# Side-chain replacements in a minibinder against a SpoOB domain protein

The target is a SpoOB alpha-helical domain-containing protein from Planococcaceae.

Target sequence: MKTPMTVAQSLRHARHDFLNELQLIKMNLDLGRLDEVQAIIRTHGEAAVQMSRLSGLKMEKLEEWLLLSQWRYPEFRFHLSCQAVKAPVHLDGLYAETIEALIEAALEGTDPYEEYECFLTFSNEDSYFIAEIRLTGEWTEITVPETELEIVKACGPDGLNIAIRAQMEG

Starting binder: MSEFEEILKLAEEIIKKLEEKGDDGSIDDLYAILEQQLDIMERSPDNDEADKEAIKLFEQFVEILESL

In silico complex, binder last:
């Protein structure tokens, strides 16, 4: 279903959301609520650190997808954990496209009145780069896209876990 | 008045107050947030000339703050 925001629309939302966050921080500072200010800033700073780690992998299309994901897919609250220290740059676009296809497929099972948590973890195991997508809650099976990447799917009471794997060289 | 100018104004005010309170940790975290926001702005495929000008000002602001 295609009424997804364009990149430009997503960036306008990002600007507006950031302005709102700064206004909230300023208000709490003016009210003397330093602990609340510190909590807000730390939460966003920790997220920025995870994105900075991802940026270091040089997976530019994947990074762009992730930077814009929260505005493009407001049905999901995305949580990034970048544990990987190296990545297969030649597969950059394929990883971004595969993750997008999985999120688009998951959208078909969402309820517009619910918010869903999506945990994205990137890691290295031996010579592999692994992107894990964990959707919490009750999920029916989603359609796995046709891709050259190896996909491992597990569905259980704690949610749907999808691992996308590739060797870093090759 | 552009949202970028409002963002810069608020960020400057917030940093001044955090400096007055000696909260260097929050300032460091805010720098990371501002750099991420700059990266988002720079990646837009549809930035017009006003957007590009505002992005340059934002970059200069972040560079000045990092030098303090």

All structures and outcomes here are computed predictions, untested at the bench.

## G25->E and Q37->H

In binder helix 2, G25 has no consistent partner, while Q37 rests against target F18. After both replacements, the binder shows a large predicted loss in affinity relative to the starting design, which remains the running best. The candidate cannot be placed reliably on the target. Histidine may fit poorly beside F18, but either replacement could be responsible.

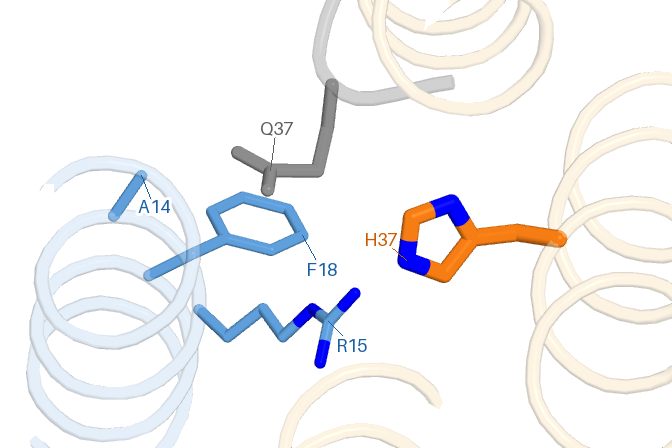
Q37->H overlaid on the earlier pose, with the old side chain gray, the new one orange, and target A14, R15 and F18 blue. Only one of the repeated predictions is pictured each time, with dashes for its possible hydrogen bonds; a bond that most other predictions lack is treated as absent in the text.

## L10->I and L30->I

Binder L10, in helix 1, sits against target L22, Q23 and K26; binder L30, in helix 2, grazes target L22 and I41. With the running best as the baseline, the pair sharply lowers predicted affinity. No dependable binding mode emerges. Isoleucine branches closer to the backbone than leucine, which may disturb the helices or their packing.

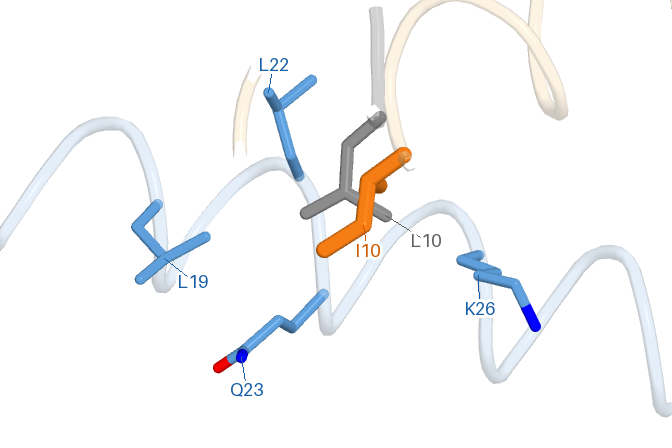
L10->I beside target L19, L22, Q23 and K26.

## A32->D and R43->E

On binder helix 2, A32 skims target A48, while R43 forms a salt bridge with target E63 and leans on target L67. On this prediction, the replacements would make binding much weaker. The binder's placement becomes uncertain, plausibly because the added negative charge repels E63.

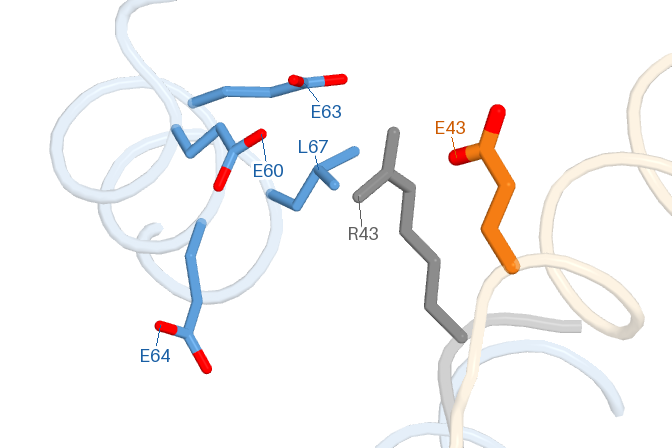
R43->E near target E60, E63, E64 and L67.

## K17->R and D29->Y

Binder K17, in helix 1, touches target L29 and pairs with target D30. Binder D29, in helix 2, only brushes target I41, R42 and G45. After these replacements, the binder shows a predicted gain in affinity and becomes the running best.

R17 keeps the lysine's contacts and adds a hydrogen bond to the target L29 backbone, though it approaches the target's positive K26. Y29 lies across target R42, G45 and E46. The added bond, the ring's broad surface or both probably outweigh losses elsewhere, including binder D51's salt bridge to target R15.

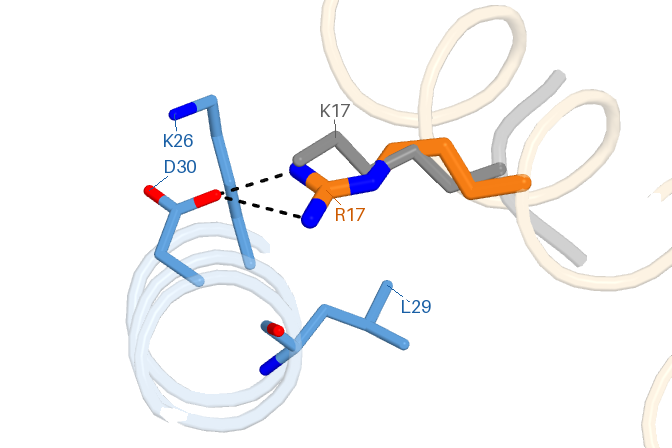
K17->R with target K26, L29 and D30.

## Y29->R and R43->H

Binder Y29 covers target R42, G45 and E46, and binder R43 engages target E63 and L67. Against the running best, this pair greatly lowers computed affinity. The modelled complex is unreliable, but arginine might repel target R42, and histidine might lack the reach of a long, flexible side chain.

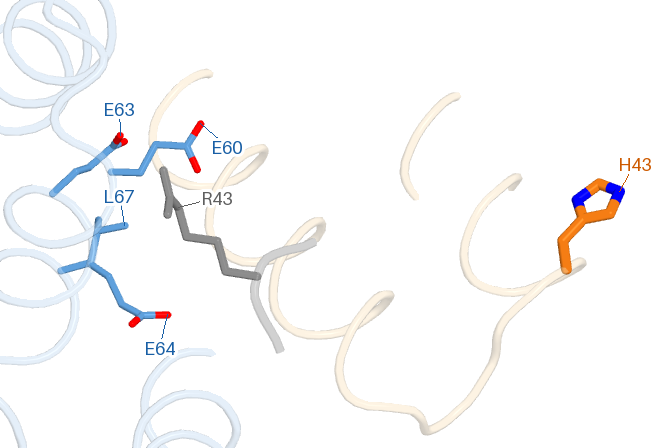
R43->H overlaid on the earlier pose, near target E60, E63, E64 and L67.

## E12->Q, A32->E and R43->M

Binder E12, in helix 1, has no regular partner. Binder A32 grazes target G45, A48 and V49, and binder R43 still meets target E63 and L67. On this prediction, the trio would make binding stronger, so it is carried forward.

M43 gives up the salt bridge but nestles among target L11, E64, L67 and L68. E32 reaches target V49, binder Q36 picks up target M51, and Q12 stays unengaged. Methionine plausibly suits this leucine-rich patch, though its contribution is not isolated.

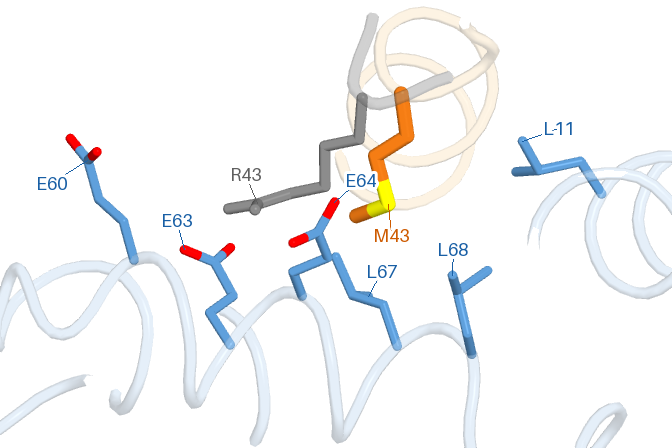
R43->M among target L11, E63, E64, L67 and L68.

## E6->Q and R17->E

Binder E6, in helix 1, rests on target L19; binder R17 contacts target L29 and D30, close to target K26. After both replacements, predicted affinity is about level with the running best, which stays. Q6 retains L19. E17 pairs with K26 but sits near negative D30, so attraction and repulsion apparently just trade places.

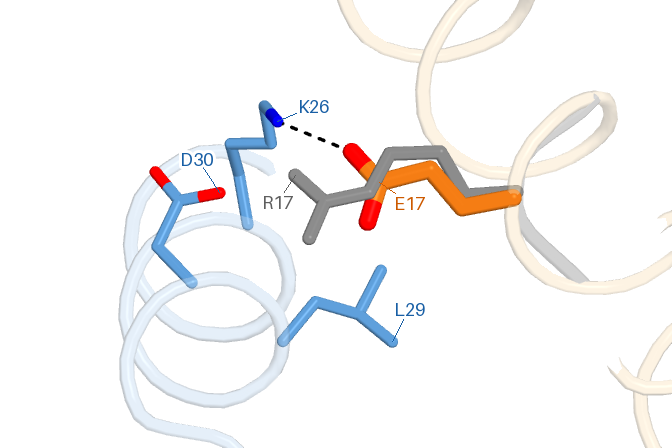
R17->E with target K26, L29 and D30.

## E13->M and P45->A

Binder E13, in helix 1, lies against target K26, and binder loop residue P45 brushes target L11. With the running best as the baseline, these replacements lower predicted affinity steeply. M13 still touches K26, A45 has no lasting contact, and binder Q36 loses target M51. Removing a complementary charge or loosening the loop could matter, but the contacts hardly explain so large a drop.

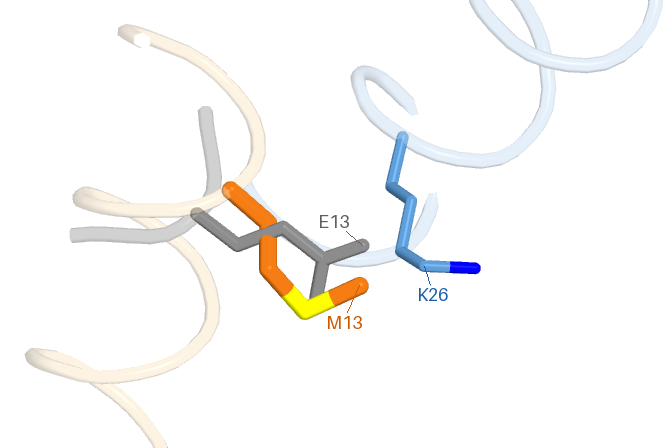
E13->M beside target K26.

## E6->F and Q37->I

Binder E6 and Q37 contact target L19 and F18, respectively. On this prediction, the pair would make binding far weaker. No trustworthy arrangement is found, although both replacements offer hydrophobic side chains to hydrophobic partners. Shape may be the problem, through phenylalanine's bulk or isoleucine's branching.

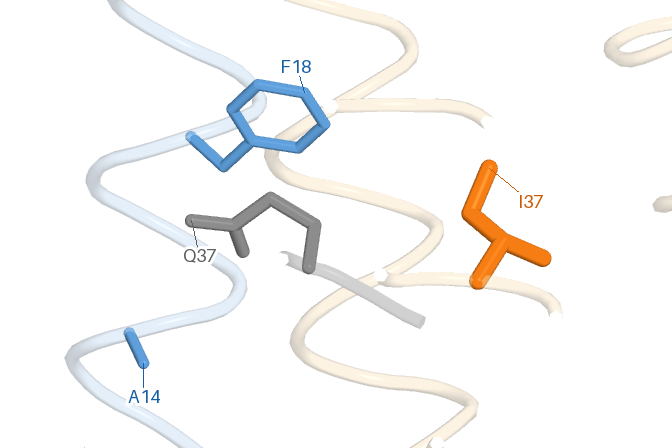
Q37->I overlaid on the earlier pose, beside target A14 and F18.

## E3->L and F4->E

Early in binder helix 1, E3 forms a salt bridge with target R15, hydrogen-bonds to target H16 and touches target L19. Binder F4 also leans on R15. After these replacements, the binder shows a large predicted loss in affinity. Both new residues disengage, and binder E6, I7 and E13 lose contacts too. Despite new contacts elsewhere, helix 1 seems to have lost an anchor.

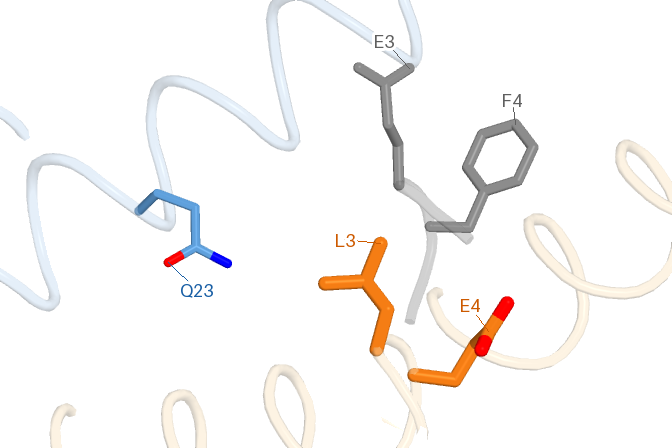
E3->L and F4->E with target Q23, the old binder overlaid on the new pose.

## F4->E and E6->S

Binder F4 sits against target R15, and binder E6 against target L19. Relative to the running best, this pair lowers modelled affinity severely. Neither new residue holds the target, and binder E3 loses its bonds to target R15 and H16 as contacts shift toward helices 2 and 3. F4->E, shared with the previous candidate, is the likely cause, though it is not tested alone.

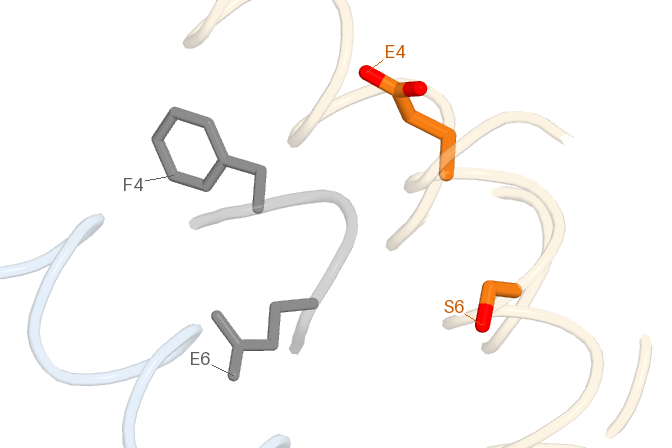
F4->E and E6->S, with the old binder overlaid on the new pose.

## D39->K and S44->D

Binder D39, in helix 2, sits near the similarly negative target E63, while binder loop residue S44 skims target L11. On this prediction, the replacements would make binding stronger, and the candidate becomes the running best.

K39 forms a salt bridge with E63 and a hydrogen bond to target S55. D44 pairs with target R15 and settles against L11, which binder M43 releases. Better charge matching, at either site or both, is the likely reason.

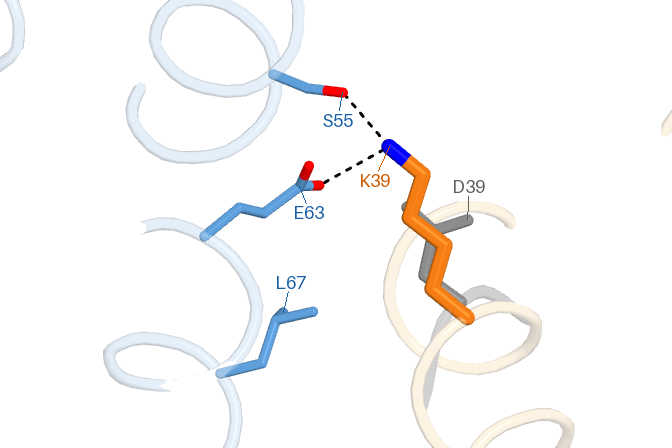
D39->K with target S55, E63 and L67.

## L8->A and E19->K

Neither L8 nor E19, both in binder helix 1, consistently touches the target. After these replacements, the binder shows a predicted loss in affinity. The new residues also stay clear, so contacts do not explain it; an effect on the binder's own fold is possible.

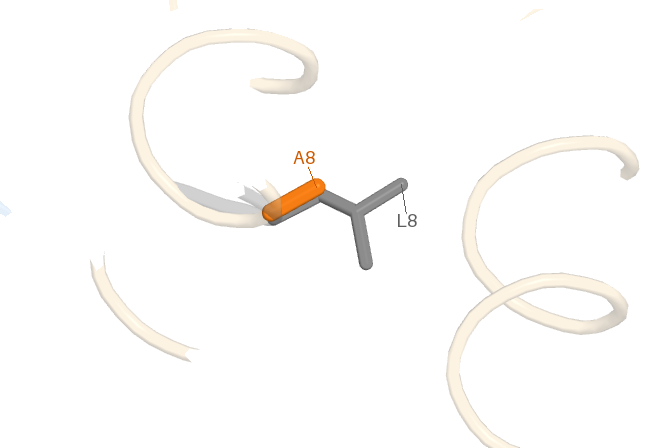
L8->A, with no target residue close enough to draw.

## E6->Q and G25->E

Binder E6 touches target L19, and binder G25 has no regular partner. The pair keeps predicted affinity near baseline, so the running best stands. Q6 retains L19 and E25 remains free. This tolerance points to Q37->H as the first candidate's problem, although the surrounding sequence has since changed.

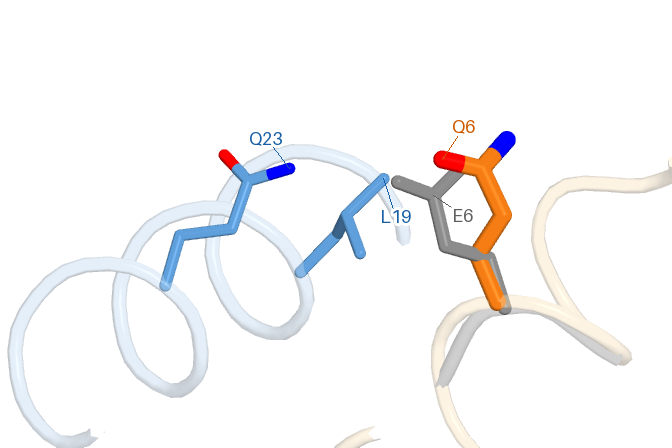
E6->Q near target L19 and Q23.

## E32->S and Q37->V

Binder E32 now contacts target A48 and V49 and hydrogen-bonds to target S52; binder Q37 meets target F18. On this prediction, the pair would make binding much weaker. S32 loses the hydrogen bond and only grazes the surface, while binder Q36 loses target A48 and M51. V37 still touches F18. Shorter reach at either position could contribute.

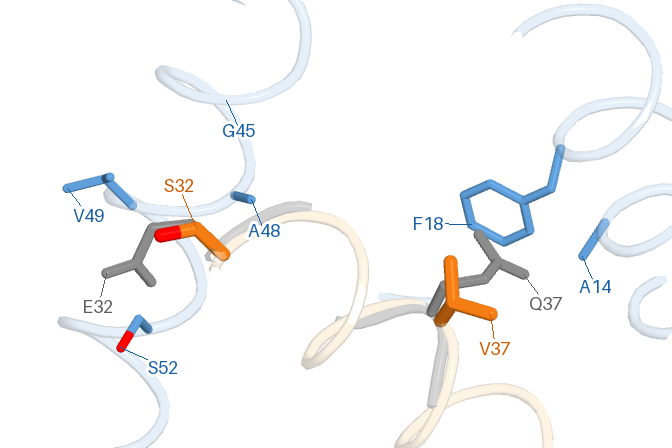
E32->S and Q37->V near target F18, A48, V49 and S52.

## D23->L, Y29->T and I33->N

Binder loop residue D23 hydrogen-bonds to target Q38. In binder helix 2, Y29 spans target R42, G45, E46 and V49, and I33 meets target F18, H44 and G45. After all three replacements, the binder shows a large predicted loss in affinity. L23 loses the hydrogen bond, T29 reaches only target I41 and G45, and N33 keeps just H44. Reduced hydrophobic coverage probably contributes, but the effects cannot be separated.

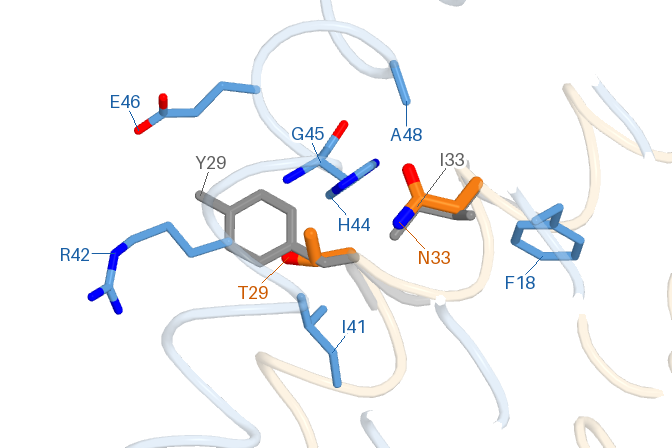
Y29->T and I33->N near target F18, I41, R42, H44, G45 and E46.

## E6->Q and Q36->V

Binder E6 touches target L19, and binder Q36, in helix 2, contacts target A48, M51 and L67. With the running best as the baseline, the pair leaves predicted affinity about unchanged and is not kept. Q6 retains L19 and V36 keeps A48 and M51, suggesting that this position's contact with L67 is dispensable.

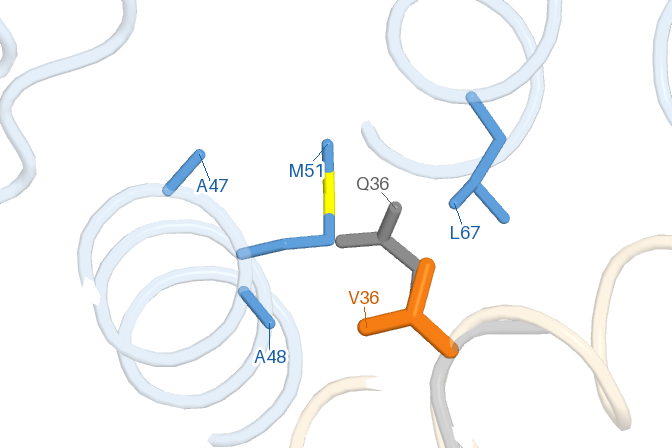
Q36->V beside target A47, A48, M51 and L67.

## What the target wants from a binder

The overall best carries K17->R, D29->Y, E12->Q, A32->E, R43->M, D39->K and S44->D, and is predicted to bind far better than the start.

Final sequence: MSEFEEILKLAQEIIKRLEEKGDDGSIDYLYEILEQQLKIMEMDPDNDEADKEAIKLFEQFVEILESL

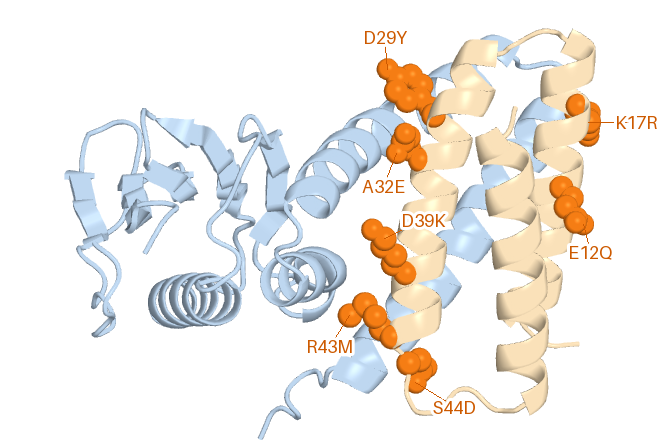
The final complex, with the target pale blue, the binder pale orange and the replaced side chains as orange spheres.

The predictions favor a hydrophobic center, with binder I7, L10, I14, I33 and L34 covering the target patch around F18 and L22, and binder I40 meeting target L67 and W71. They also favor an aromatic ring at binder position 29 and a flexible, nonpolar side chain at 43.

Around that center, they favor matched polar partners: binder E3 and D44 with target R15, binder E13 with target K26, binder K39 with target E63, and binder D23 and E32 with target Q38 and S52, respectively. The binder appears to tolerate glutamine at 6, either charge at 17 and valine at 36.

Because replacements come in groups, individual assignments remain inferences. With that caveat, the predictions argue against placing acids near target E63, replacing binder F4 with glutamate, shortening binder Y29 or E32, making binder I33 polar, or exchanging binder Q37 for histidine, isoleucine or valine.